Editing a minibinder against a DUF1800 domain-containing protein

The target is a DUF1800 domain-containing protein from a Flavobacteriales bacterium.

Target sequence: MALIVLLLVAPGCRPEPDVSFELQGLEVTPGFATKDRLKTNEQWVAIVHTNLFQAGMPANDLYNAARVFESIGDQSIAREVLLSNFFNQPDLDLLTREEMLEDLDAFIDETYLRFYTRFPTQAERTFVREFVLNNPGMTPELVYMSFSLSDEYRYY

Starting binder: KISLEEFKELFDIFTEILDALFYFNDDDDDDDDDDDKIKEEIEKQMEKYAEGSDEYEILEDLADNL

Every structure and binding outcome here comes from computation, not experiment.

Engineered into the starting design, D33V loosens predicted binding. This binder loop position has no steady target contact until valine reaches the target's A123. The pose shifts, however, and the binder's F14 loses the target's F127, which may outweigh the gain.

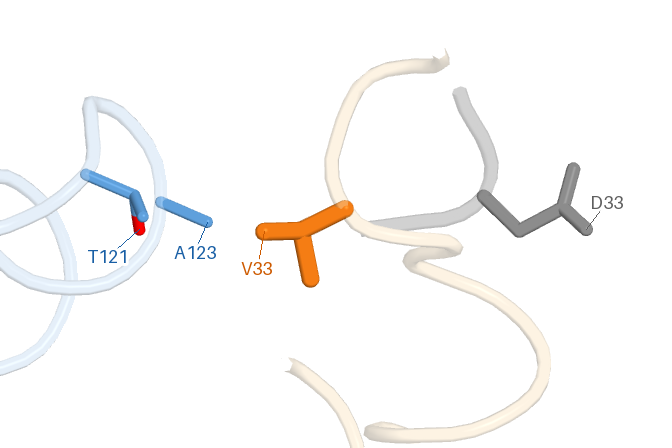
D33V near the target's T121 and A123, with the old side chain gray, the new one orange and target residues blue. In every panel, a dashed line is a polar contact in that particular model; the text counts only contacts that most of the models share.

Our calculations indicate that D34G favors complex formation. In the binder's second helix, aspartate lies against the target's Q122 and A123 and hydrogen-bonds to the A123 backbone, whereas glycine only grazes A123. Perhaps holding a charge against the target costs more than that bond repays. This variant becomes the running best.

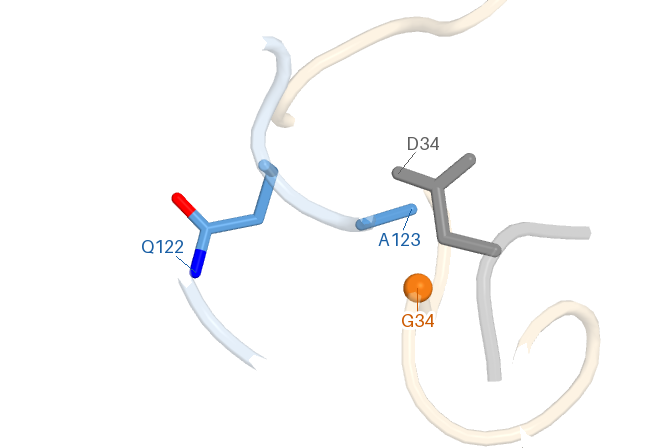
D34G with the target's Q122 and A123.

The L62I mutant should bind less avidly than the running best. From the binder's third helix, leucine meets the target's F127, E130 and F131. Isoleucine keeps no steady contact, and the pose shifts. It branches closer to the backbone, so shape probably matters here as well as hydrophobicity.

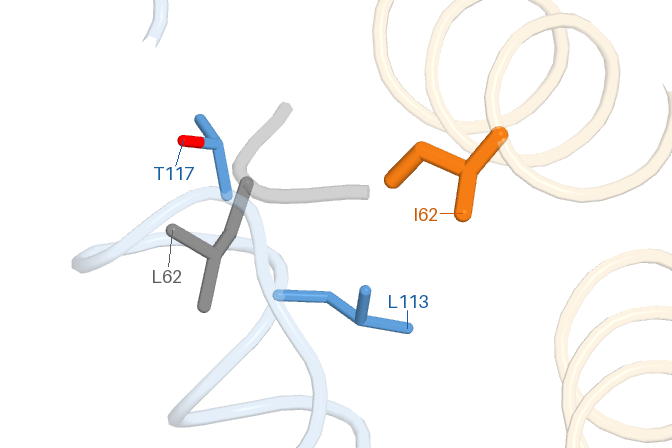
L62I with the target's L113 and T117.

For the F22W + D31P variant, predicted affinity improves. In the binder's first helix, tryptophan keeps phenylalanine's contact with the target's E152 and extends to D151 and Y155. The loop proline just brushes the target's Q122, where aspartate had no steady contact. A broader ring or a stiffer loop could be responsible, and both edits are carried forward.

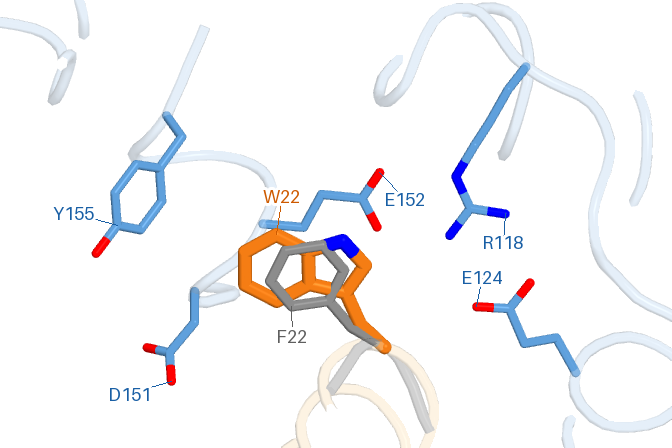
F22W among the target's R118, E124, D151, E152 and Y155.

Let's talk about K37V. It helps predicted binding. Neither lysine nor valine at this position in the binder's second helix touches the target steadily, so the contacts do not explain the gain. The edit joins the running best.

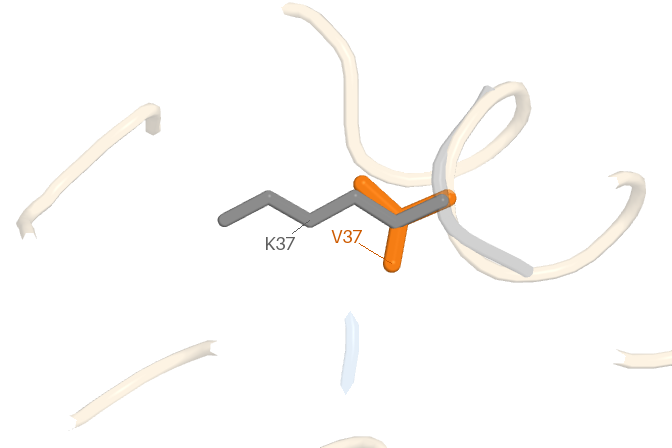
K37V, with no target residue close enough to draw.

The model suggests that F7R + F11K leaves affinity far lower than before. In the binder's first helix, F7 covers the target's L142 and M145, and F11 covers M145, S146 and L149. Arginine and lysine form salt bridges with the target's E141 and E80, respectively, but the pose shifts. Charges seem a poor trade for rings on this largely nonpolar patch, and the pair is dropped.

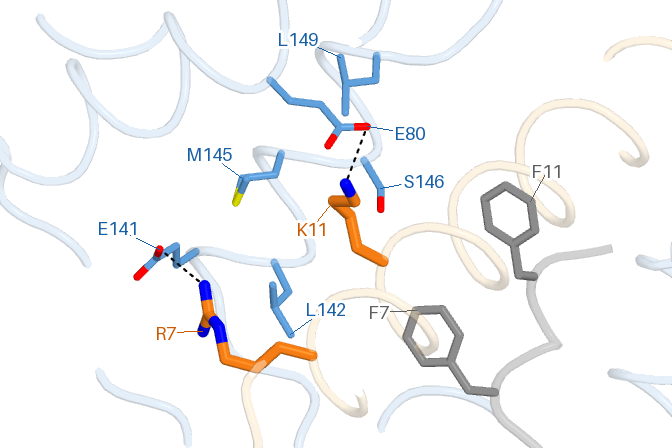
F7R + F11K with the target's E80, E141, L142, M145, S146 and L149.

Engineered into the running best, L21Y greatly loosens predicted binding. Tyrosine, in the binder's first helix, keeps leucine's contacts with the target's E124 and F127 and adds A123. Meanwhile the binder's I38 loses its hold on the target's A123, T126 and F127, suggesting that the larger ring crowds out a useful neighbor.

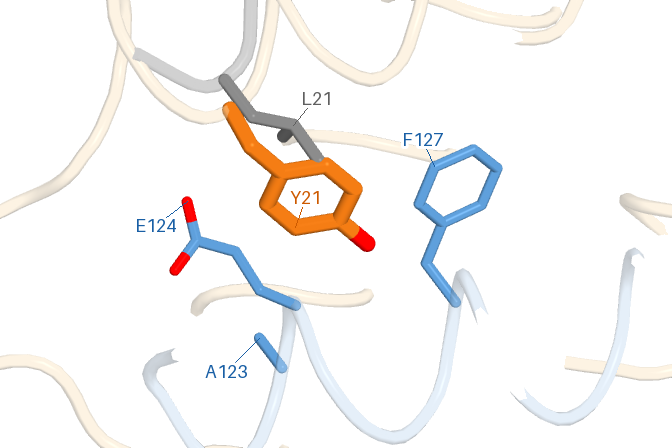
L21Y with the target's A123, E124 and F127.

Our calculations indicate that I38Y strongly disfavors complex formation. Isoleucine in the binder's second helix fits against the target's A123, T126 and F127, while tyrosine retains only F127. The binder's L62 and L66 also lose the target's F127 and E130, respectively. The space appears better suited to a compact aliphatic side chain.

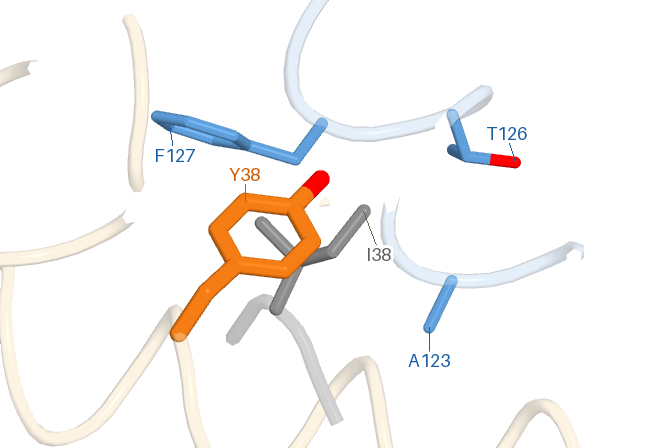
I38Y with the target's A123, T126 and F127.

The D28L + N65A mutant should bind less avidly than the running best. Binder loop position 28 has no steady target contact either way. In the third helix, alanine gives up asparagine's hydrogen bond to the target's N134 and only skims N134 and E130. That loss is a plausible cause, but this variant cannot separate the edits.

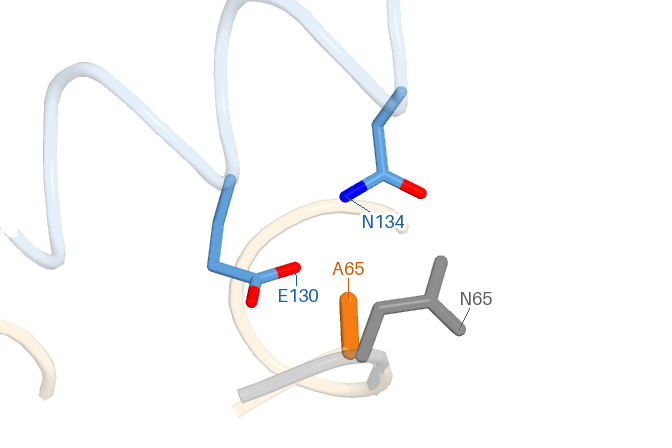
N65A with the target's E130 and N134.

For the S3E variant, predicted affinity declines. Neither residue at this binder loop position contacts the target steadily. Nearby contacts rearrange, though: the binder's L4 picks up the target's M145, while its F7 loses M145 and its L10 loses L142. Any effect is probably indirect.

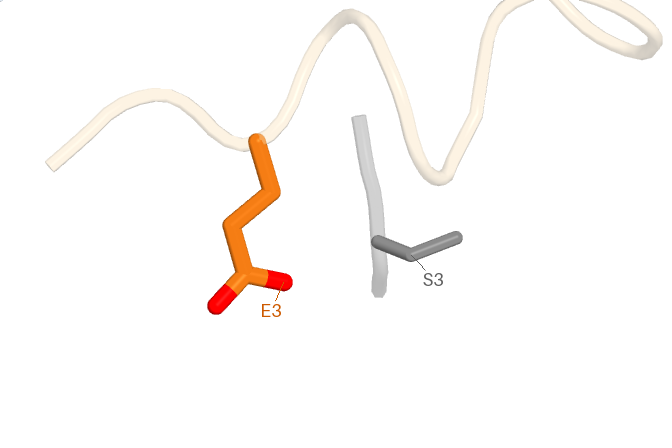
S3E, with no target residue close enough to draw.

Let's talk about F11K alone. It badly hurts predicted binding. Lysine forms a salt bridge with the target's E80 and touches L142 and L149, but gives up the ring's contacts with M145 and S146. The binder's D12 also ends up near the target's E80, like charge against like. Lost nonpolar coverage and repulsion may both contribute.

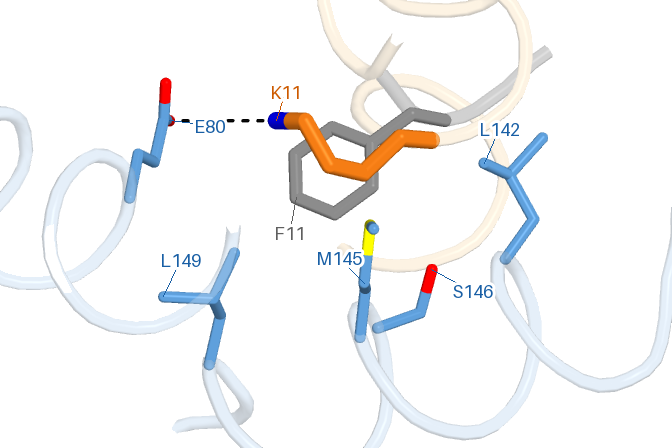
F11K with the target's E80, L142, M145, S146 and L149.

The model suggests that I17G leaves affinity far lower than before. Isoleucine in the binder's first helix rests on the target's F127, which glycine scarcely reaches. The pose shifts, and the binder's I38, I58 and L62 all lose contacts. Glycine probably leaves a cavity and may weaken the helix too.

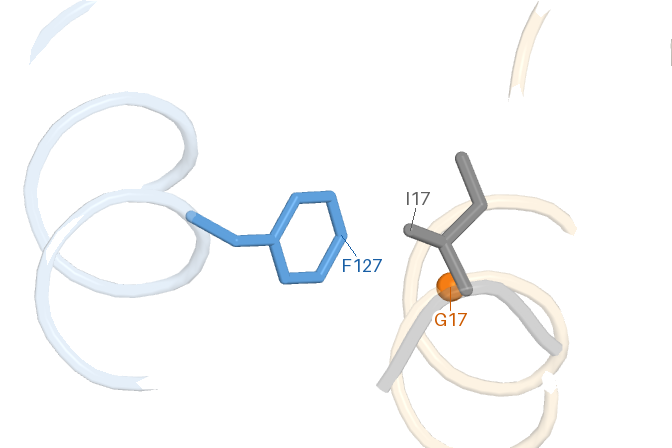
I17G with the target's F127.

Engineered into the running best, I17F roughly preserves predicted binding. Phenylalanine meets the target's F127 as isoleucine does, so this position seems to need nonpolar bulk more than an exact shape. The binder's L18 gains the target's S146, while its N25 loses a hydrogen bond to the target's E124. The running best keeps isoleucine.

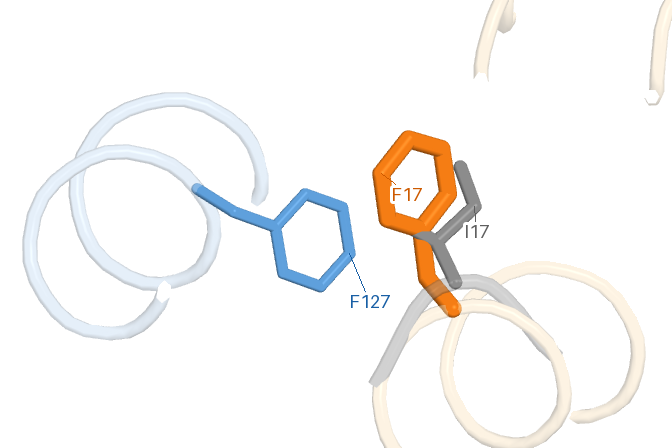
I17F with the target's F127.

Our calculations indicate that I58L strongly disfavors complex formation. In the binder's third helix, isoleucine touches the target's F131, but leucine meets N135 instead, and the binder's N65 loses its packing against the target's N134. Moving one branch apparently swaps an aromatic partner for a less suitable polar one.

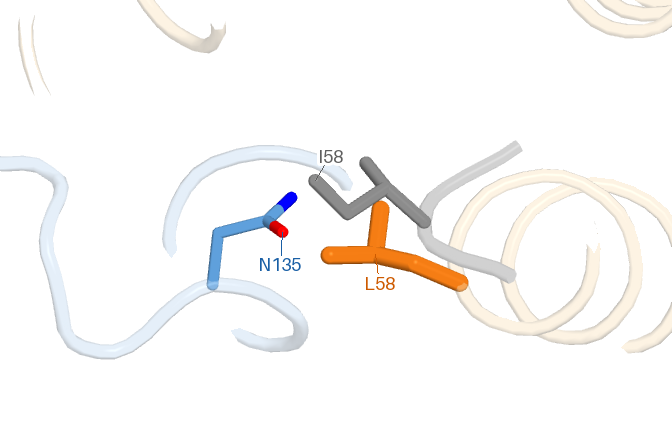
I58L with the target's N135.

The F11K + L59A mutant should bind far less avidly than the running best. Position 59, in the binder's third helix, has no steady target contact before or after. Lysine again pairs with the target's E80, the pose shifts, and the binder's F14 loses the target's F127. F11K alone causes a similarly large predicted drop, so L59A's role is unclear.

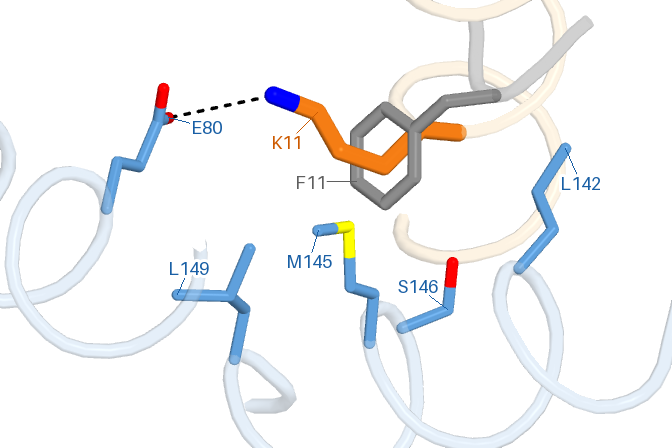
F11K with the target's E80, L142, M145, S146 and L149.

For the F11K + D28L variant, predicted affinity declines. Lysine bridges to the target's E80 and touches L142 and M145, but loses S146 and L149. The loop leucine makes a glancing new contact with the target's A123. The drop is milder than for F11K alone, for reasons the contacts leave unclear.

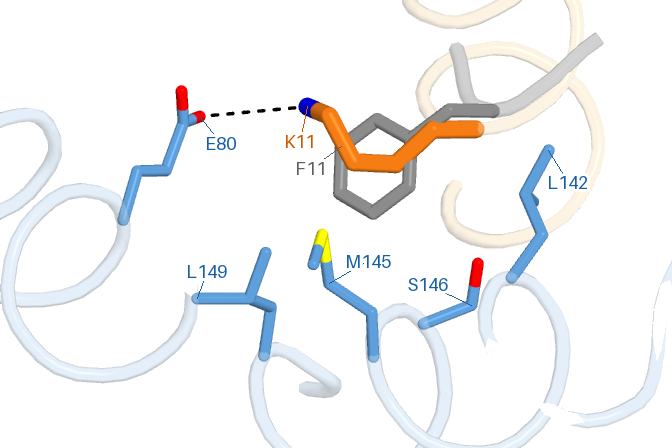
F11K beside the target's E80, L142, M145, S146 and L149.

Let's talk about F11K + N65A. It hurts predicted binding. Lysine pairs with the target's E80 but keeps only M145 of the ring's former partners, and alanine loses the hydrogen bond to the target's N134. This drop is also milder than for F11K alone, which the contacts do not explain and which cautions against blaming N65A.

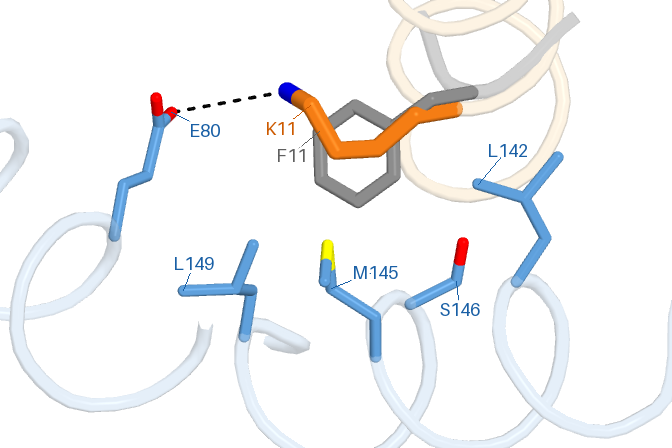
F11K among the target's E80, L142, M145, S146 and L149.

The model suggests that L21N leaves affinity lower than before. Asparagine hydrogen-bonds to the target's E124 but gives up leucine's contact with F127. The binder's N25 and N65 also lose their hydrogen bonds to the target's E124 and N134, respectively. Taken with L21Y, this suggests that the position needs a medium-sized nonpolar side chain.

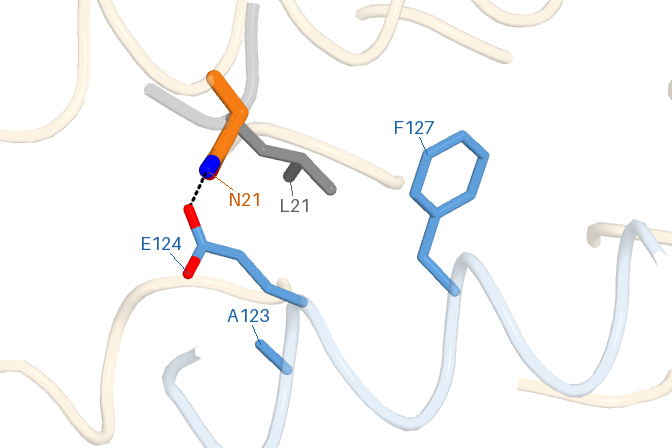
L21N with the target's A123, E124 and F127.

The overall best design carries F22W + D31P + D34G + K37V and is predicted to bind far better than the start, with a confidently modelled interface.

Final binder: KISLEEFKELFDIFTEILDALWYFNDDDDDPDDGDDVIKEEIEKQMEKYAEGSDEYEILEDLADNL

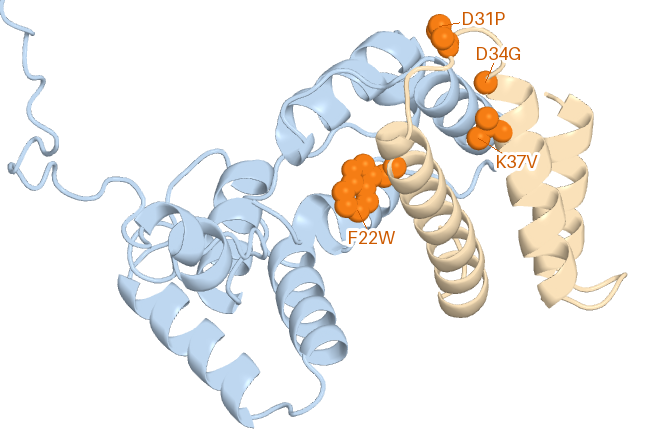
The final complex, with the target pale blue, the binder pale orange and side chains that differ from the start as orange spheres.

The predictions favor a binder that surrounds the target's F127 and F131 with closely fitting nonpolar side chains. On the binder, that means isoleucine or phenylalanine at 17, leucine at 21 and 62, and isoleucine at 38 and 58. The binder's L10 and F14 contact this surface extensively, though neither was edited. The neighboring target patch of L142, M145 and L149 appears to suit the binder's F7 and F11 rings, with direct evidence for F11.

At the edges, the predictions favor binder glycine at 34, valine at 37, and tryptophan at 22 together with proline at 31. The binder's N25 and N65 supply hydrogen bonds to the target's E124 and N134, of uncertain individual value. The predictions argue against lysine at binder position 11 despite its salt bridge, tyrosine at 21 or 38, asparagine at 21, glycine at 17, and swapping leucine and isoleucine at 58 or 62. They also disfavor D33V and S3E, both at binder loop positions that begin with no steady target contact.